# Mutating a nanobody against a Halomonas cupin

The target, a cupin domain-containing protein from Halomonas: MTRPQASSQEQINNDQVIVTRWDFPPGAETGWHRHAHDYVIVPIHDGVMLLETSDGHREVTLQAGVCYNRLEGTEHNVINNSETPFSFVEVELK

The starting nanobody: QVQLVESGGGLVQAGGSLRLSCAASGIISSINNMGWYRQAPGKERELVAGILSLSGSTYYADSVKGRFTISRDNAKNTVYLQMNSLKPEDTAVYYCAASLFPDPEYYYWGQGTQVTVSS

Folding the sequences together gives this model.
Amino acid sequence: MTRPQASSQEQINNDQVIVTRWDFPPGAETGWHRHAHDYVIVPIHDGVMLLETSDGHREVTLQAGVCYNRLEGTEHNVINNSETPFSFVEVELK
Amino acid sequence: QVQLVESGGGLVQAGGSLRLSCAASGIISSINNMGWYRQAPGKERELVAGILSLSGSTYYADSVKGRFTISRDNAKNTVYLQMNSLKPEDTAVYYCAASLFPDPEYYYWGQGTQVTVSS
């Protein structure tokens, strides 16, 4: 089964930050990737992400406007395994 | 830094109802979500239902939609799972779970409560 691709739009890329908006239609995924920078997730909508990692899967709940951060080296696939679309903004810190 | 205490499990006949409760204590102002997972013998723990702390939005596994309802009593810091139209397939240990910001990927778990649905 092939998942649709989540869409991304780079909004800022300068010496300090990279800011990308991600939109996840139902079933969409980012594909496996490794983060080159520390980053902050800024959810736009409530949602339930499914994270696929080398250690398995887990659900992560997003609340609109409730931010969290992760460190450089994080490696995963991010999946919207629900029937509701969601979006977040990713702020990478150089 | 949050403690979760479940109650309300038990034995019930198919078609019956049970109501589970999960009371939260500790640093409850940081709760991102609270909800329920279940684990049947020989199966992986799976999401059942949850509720978001700020918006109050709810979410459900497909297998329980229309039969189970999650709700919250903010004054008591307690969530409830109303389980109706129970089936033998719902037999499992039900765990209350919560995540806290700033680390919503880490979950705190209750001790679990057994729900057994007989035919």
């Amino acid at each position: 089964m092939t998942r649709p691709q989540a869409s991304s739009q780079e909004q800022i890329n300068n010496d300090q930050v990279i800011v990308t908006r991600w939109d996840f239609p139902p079933g969409a995924e980012t594909g496996w990737h490794r983060h080159a920078h520390d980053y902050v997730i800024v959810p736009i909508h409530d949602g339930v992400m499914l994270l696929e990692t080398s250690d398995g899967h887990r659900e992560v709940t997003l609340q609109a406007g409730v931010c969290y951060n992760r460190l450089e080296g994080t490696e995963h696939n991010v999946i919207n395994n629900s029937e509701t679309p969601f979006s977040f903004v990713e702020v990478e810190l150089k | 830094q949050v403690q979760l205490v479940e109650s309300g499990g038990g034995l019930v006949q198919a078609g019956g109802s049970l109501r589970l409760s999960c009371a939260a204590s500790g640093i409850i102002s940081s709760i991102n979500n609270m909800g329920w997972y279940r684990q049947a013998p020989g199966k992986e723990r799976e999401l059942v239902a949850g509720i978001l702390s700020l918006s109050g939005s709810t979410y459900y596994a497909d297998s329980v939609k229309g039969r189970f309802t999650i709700s919250r009593d903010n004054a008591k810091n307690t969530v409830y799972l109303q389980m109706n139209s129970l089936k033998p397939e719902d037999t499992a240990v039900y765990y209350c779970a919560a995540s806290l910001f700033p680390d919503p990927e880490y979950y705190y778990w209750g001790q679990g409560t057994q729900v057994t649905v007989s035919s």

The site lay mostly on the target's β-strands, around R58, E59, V60 and T61, with V48, M49, L51, Y68 and R70 nearby and D46 and Q63 in loops. In the starting complex, the nanobody's CDR1 and CDR2 gathered around target D46, T61 and Q63, its framework met E59, and CDR3 reached across V60 and Y68 to R70.

The structures and binding outcomes here are all predictions, with no measurements behind them. Numbering is sequential along each chain rather than by an antibody scheme, and every mutation is in the nanobody.

## N33D, L52R, L54H and Y59H

With N33D in CDR1 and L52R, L54H and Y59H in CDR2, predicted affinity rose sharply, and this design became the current lead.

The pose shifted. Leucine 52 had rested against target D46, T61 and Q63, whereas arginine lay along V48 and T61, hydrogen-bonded to T61 and formed a salt bridge with E59. D33 kept the asparagine's contacts with target T61 and added a hydrogen bond to its backbone. H59 gave up the tyrosine's contacts with V48 and T61 to hydrogen-bond with target E59. H54 still leaned on target Q63, although both it and nanobody N32 lost their hydrogen bonds there.

Pairing the acidic E59 with a positive charge and a further polar partner plausibly helped, but this design could not separate the contributions.

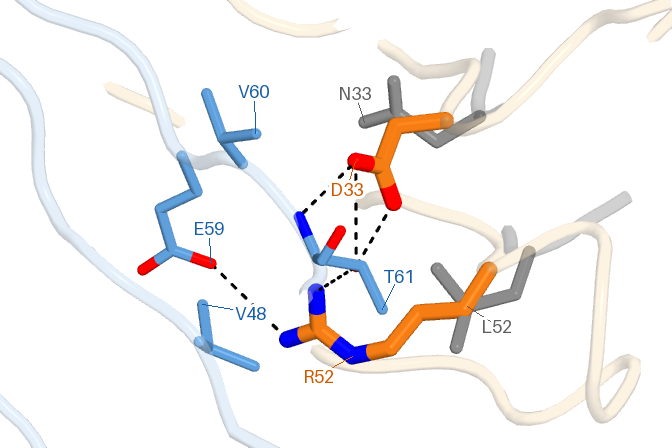
L52R and N33D near target V48, E59, V60 and T61, with the old binder laid onto the new pose; old side chains are gray, new ones orange and target residues blue. These views use one predicted model apiece and draw its polar contacts as dashes; the text counts only contacts that most of the models share.

## D33Y, F101L, E105V and Y107H

Combining D33Y in CDR1 with F101L, E105V and Y107H in CDR3 was predicted to impair binding severely. No reliable pose emerged, so only the earlier contacts could be read. D33 had hydrogen-bonded to target T61, F101 had touched V66, E105 had paired with R70, and Y107 had lain against R58. Valine cannot form a salt bridge, but any of these mutations could have contributed. None was kept.

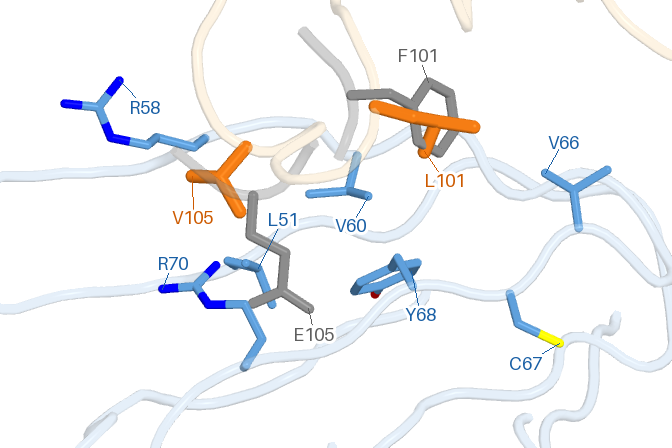
E105V and F101L, with target residues including L51, V66, Y68 and R70.

## P102T

P102T, in CDR3, made the modelled interaction stronger and joined the current lead. Proline had only grazed target Y68 and N69, threonine only grazed Y68, and neighboring F101 lost its contact with target V66. These contacts did not explain the gain. Releasing proline's backbone constraint may have let the loop settle more comfortably.

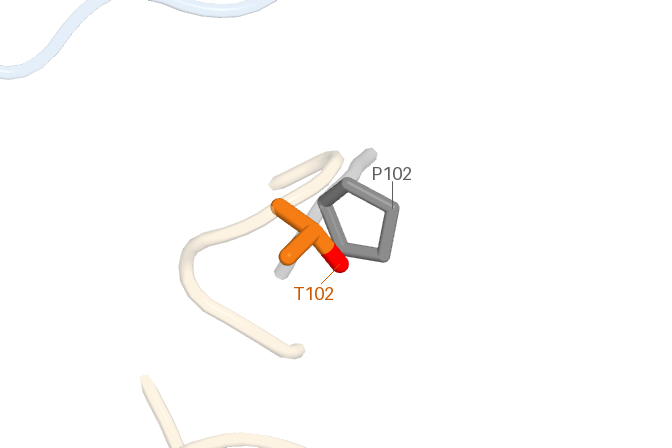
P102T, with no target residue close enough to be drawn.

## Y107R

Computed binding went down steeply with Y107R in CDR3, and the tyrosine stayed. It had rested on target R58 and hydrogen-bonded to the backbone of E59. The variant could not be placed with confidence. Presumably, swapping an aromatic ring for a positive charge beside R58 traded good packing for repulsion.

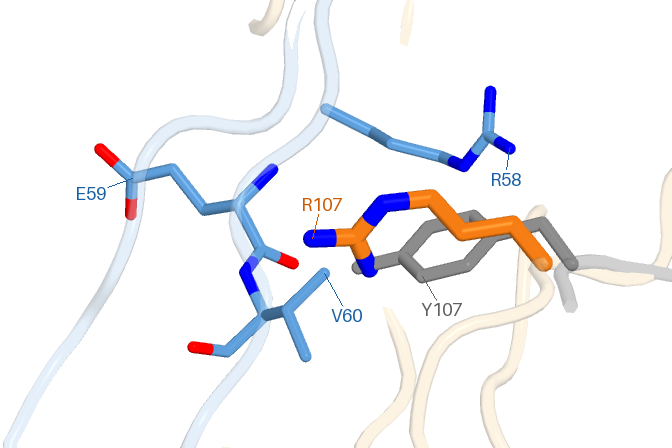
Y107R laid onto the earlier pose, beside target R58, E59 and V60.

## D33G

The predicted effect of D33G in CDR1 was strongly negative, so it was dropped. Aspartate had sat against target T61, hydrogen-bonding to both its side chain and its backbone. With glycine there was no dependable pose, probably reflecting the loss of that short polar anchor and perhaps a looser loop.

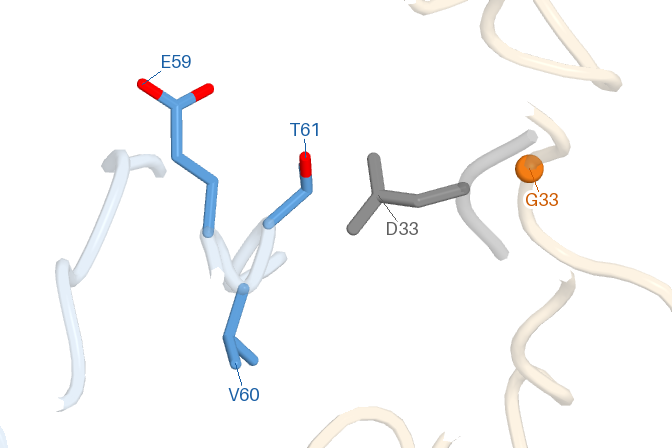
D33G near target E59, V60 and T61.

## R52N, T102L, D103H and E105D

R52N in CDR2, together with T102L, D103H and E105D in CDR3, made the modelled interaction much weaker. The set gave no trustworthy complex and was discarded. T102 had scarcely met the target, but R52 had formed a salt bridge with target E59, and D103 and E105 had both paired with R70. Neutralizing or shortening all of these partners at once was a likely cause, though their shares were unknown.

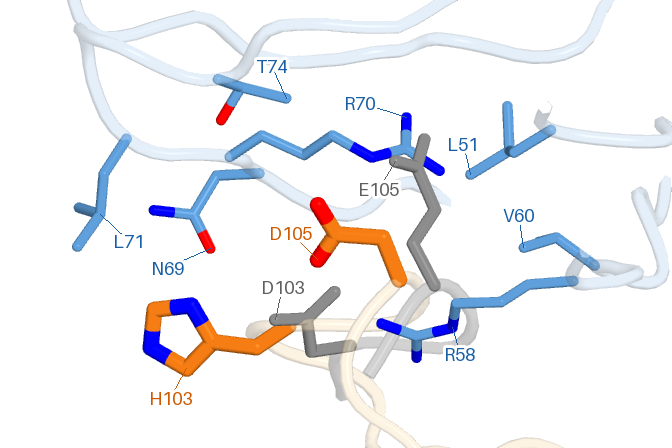
E105D and D103H, with target residues including L51, R58, V60 and R70.

## F101Q

F101Q in CDR3 was predicted to improve binding and was carried into the current lead. By this stage the phenylalanine lay against target Q63, while glutamine only brushed Q63 and Y68. Less contact was no obvious route to a gain, although a polar side chain may have suited this marginal position better than a hydrophobic ring.

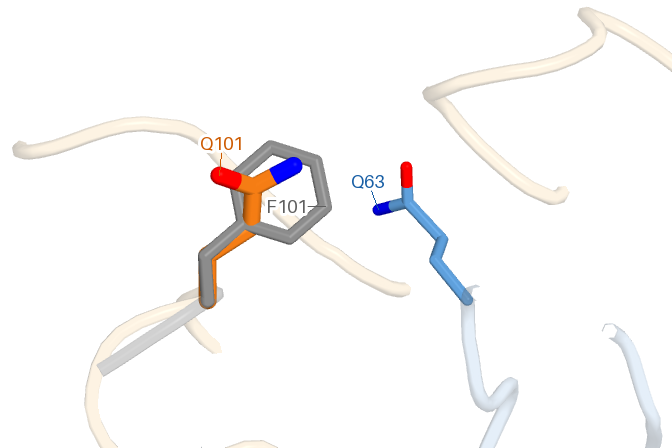
F101Q beside target Q63.

## R52W

Predicted affinity fell heavily with R52W in CDR2, and the current lead was unchanged. Arginine had combined packing on target V48 and T61 with a hydrogen bond to T61 and a salt bridge to E59. The tryptophan variant found no convincing pose. Its rigid, neutral ring offered surface but presumably could not replace a charge at the end of a flexible chain.

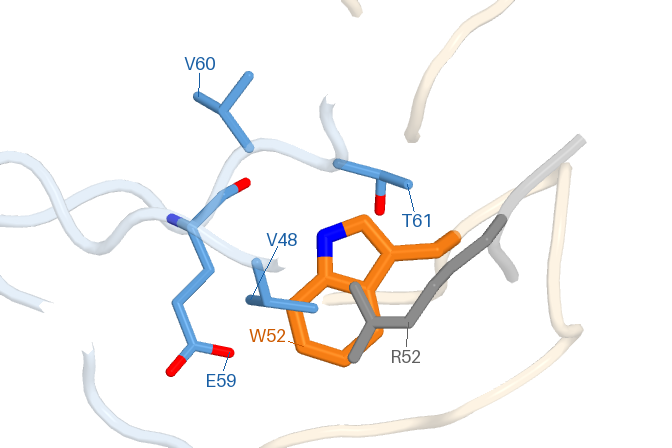
R52W among target V48, E59, V60 and T61.

## N32G

With N32G in CDR1, computed binding dropped a long way, so asparagine was retained. It had hydrogen-bonded to the backbone of target T61, whereas glycine made no lasting contact. The effect spread: nanobody D33 lost its packing on T61 and its bond to that residue's backbone, and R52 came away from target V48. N32 therefore seemed to help seat the residues around it.

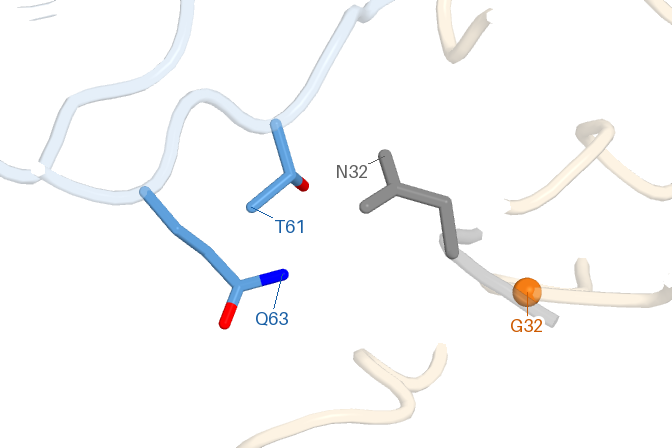
N32G near target T61 and Q63.

## N32Y, D33E, D103E and E105R

A large negative effect was predicted for N32Y and D33E in CDR1 combined with D103E and E105R in CDR3. The pose became uncertain, and none was adopted. N32 and D33 had held target T61, while D103 and E105 had held R70. Larger side chains at the first patch and a charge reversal at the second could each have been disruptive.

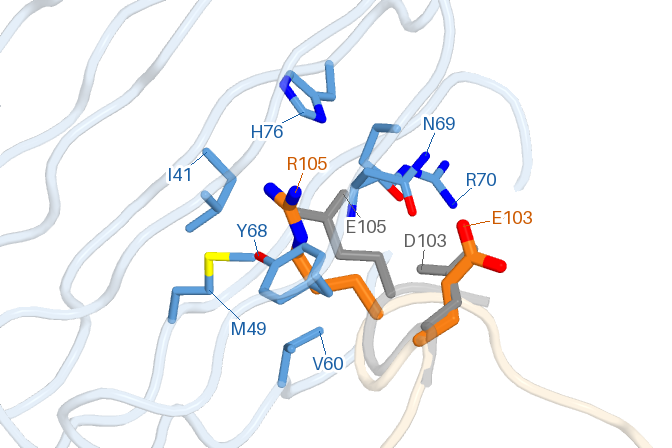
E105R and D103E laid onto the earlier pose, with target residues including M49, V60, Y68 and R70.

## P104V

P104V in CDR3 greatly weakened the modelled interaction and was set aside. Proline had nestled against target V60 and Y68, and the valine variant had no well-defined pose. Since valine is also small and nonpolar, the ring's shape or its restraint on the backbone probably mattered, perhaps by positioning the acids on either side.

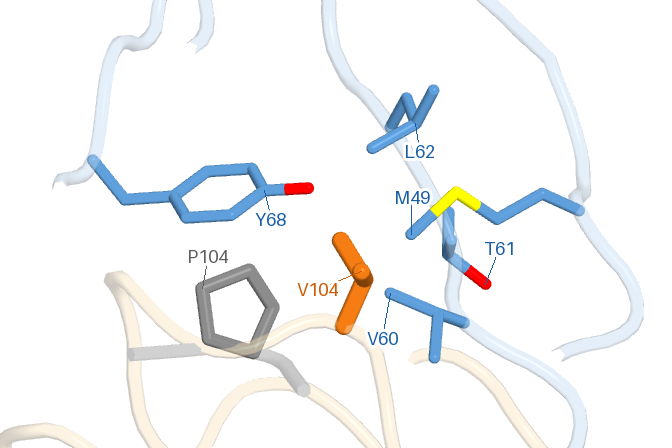
P104V laid onto the earlier pose, with target residues including V60 and Y68.

## E105D

On its own, E105D in CDR3 sent predicted affinity far down, and glutamate stayed. E105 had stretched across target M49, L51, V60 and Y68, hydrogen-bonded to Y68 and formed a salt bridge with R70, while its own backbone bonded to R58. Aspartate kept the charge but was a methylene shorter and yielded no reliable pose. Reach appeared to be as necessary as charge.

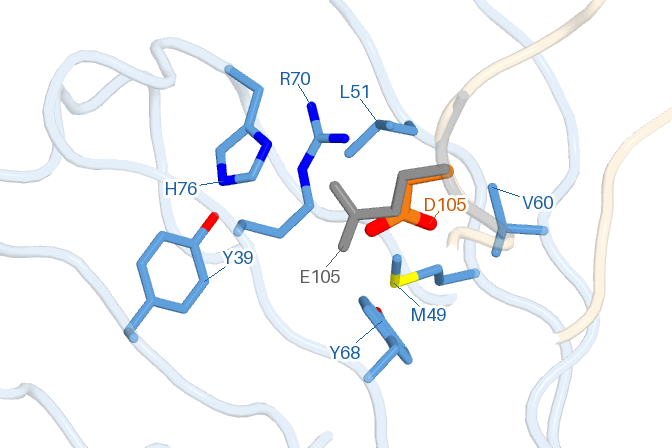
E105D laid onto the earlier pose, with target residues including M49, L51, Y68 and R70.

## M34V

M34V in CDR1 left computed binding essentially unchanged, and the current lead kept its methionine. Neither residue made sustained contact with the target, consistent with a position that usually points into the nanobody's core.

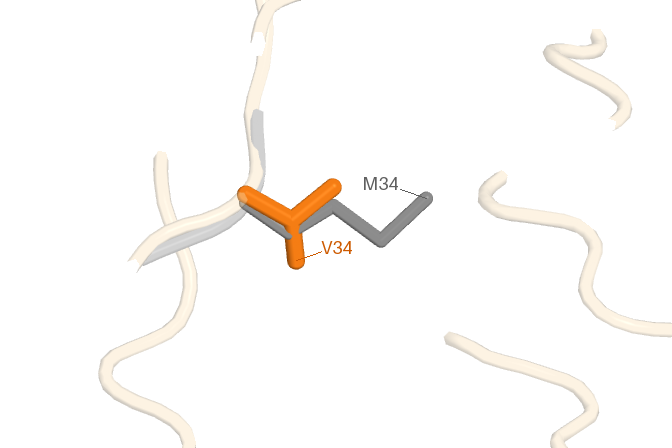
M34V, with no target residue near enough to be shown.

## R52G, P104F, E105I and Y107M

Introducing R52G in CDR2 with P104F, E105I and Y107M in CDR3 was predicted to impair binding badly. The design had no credible pose and was not pursued. It removed the charges that had paired with target E59 and R70, as well as the rings that had rested on V60, Y68 and R58. Hydrophobic surface apparently did not compensate, though no single mutation could be blamed.

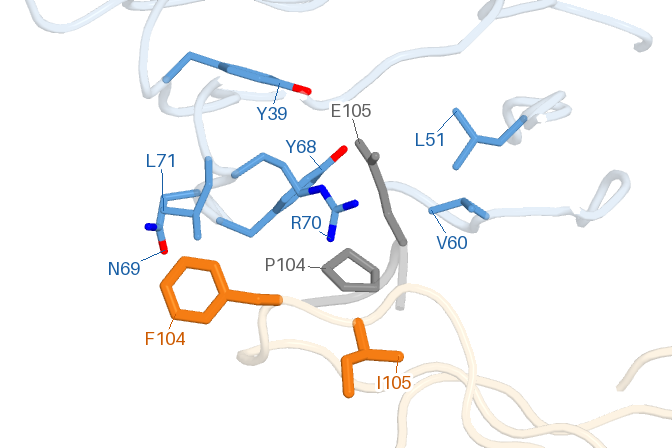
E105I and P104F laid onto the earlier pose, with target residues including L51, V60, Y68 and R70.

## R52H

Computed binding declined sharply with R52H in CDR2, so arginine remained. This variant did retain a pose, with histidine against target T61 and Q63. Gone were the salt bridge to E59, the hydrogen bond to T61 and the packing on V48. Together with R52W, this suggested that the position needed arginine's length and charge.

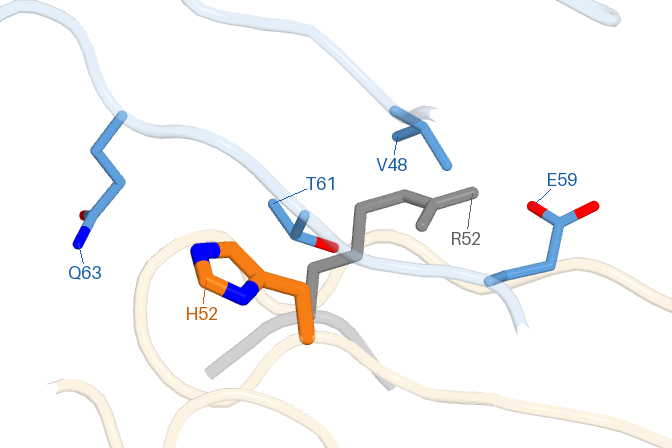
R52H among target V48, E59, T61 and Q63.

## E105R

The modelled interaction became far weaker with E105R alone, and this CDR3 mutation was not kept. No pose could be assigned with confidence. Glutamate had paired with target R70 and hydrogen-bonded to Y68, so arginine would be expected to bring repulsion and extra bulk to a closely fitted spot.

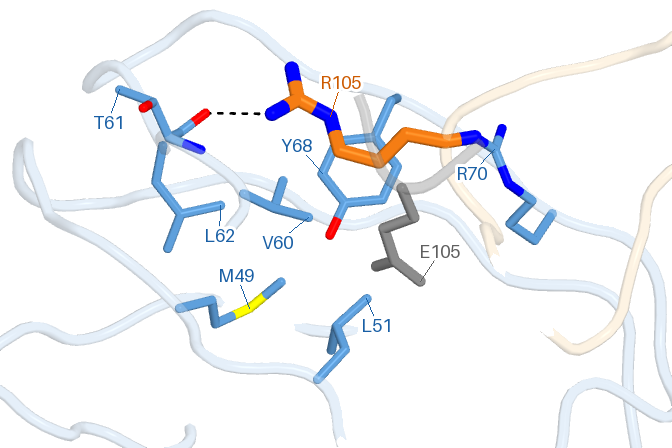
E105R, with target residues including M49, L51, Y68 and R70.

## The resulting nanobody

The best design overall carried N33D, L52R, L54H, Y59H, F101Q and P102T. Its predicted binding was much stronger than that of the starting nanobody, and its interface was modelled with confidence.

Its sequence: QVQLVESGGGLVQAGGSLRLSCAASGIISSINDMGWYRQAPGKERELVAGIRSHSGSTHYADSVKGRFTISRDNAKNTVYLQMNSLKPEDTAVYYCAASLQTDPEYYYWGQGTQVTVSS

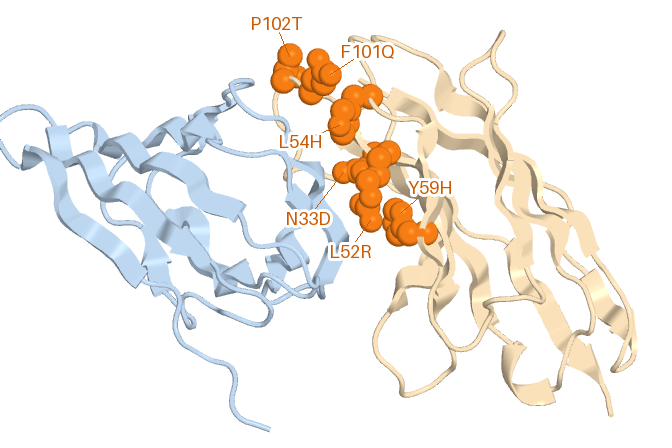
The whole final complex, with the target pale blue, the nanobody pale orange and side chains that differ from the start as orange spheres.

## What this target wants from a binder

The predictions favored complementary charges at target E59 and R70. For E59, that meant a long, positive arginine at nanobody position 52, accompanied by a hydrogen bond from H59. For R70, it meant a full-length glutamate at 105, accompanied by D103. Neither H59 nor D103 was tested alone.

Around these, the predictions favored short polar side chains at 32 and 33 to hydrogen-bond with target T61, proline at 104 against V60 and Y68, and tyrosine at 107 against R58. Peripheral positions 101 and 102 did better with glutamine and threonine, for reasons the contacts left open.

The changes to avoid, by the same predictions, were glycine at 32 or 33, aromatic rings in place of R52, valine at 104, a shorter acid at 105, and arginine at 105 or 107, where it would face the target's own arginines.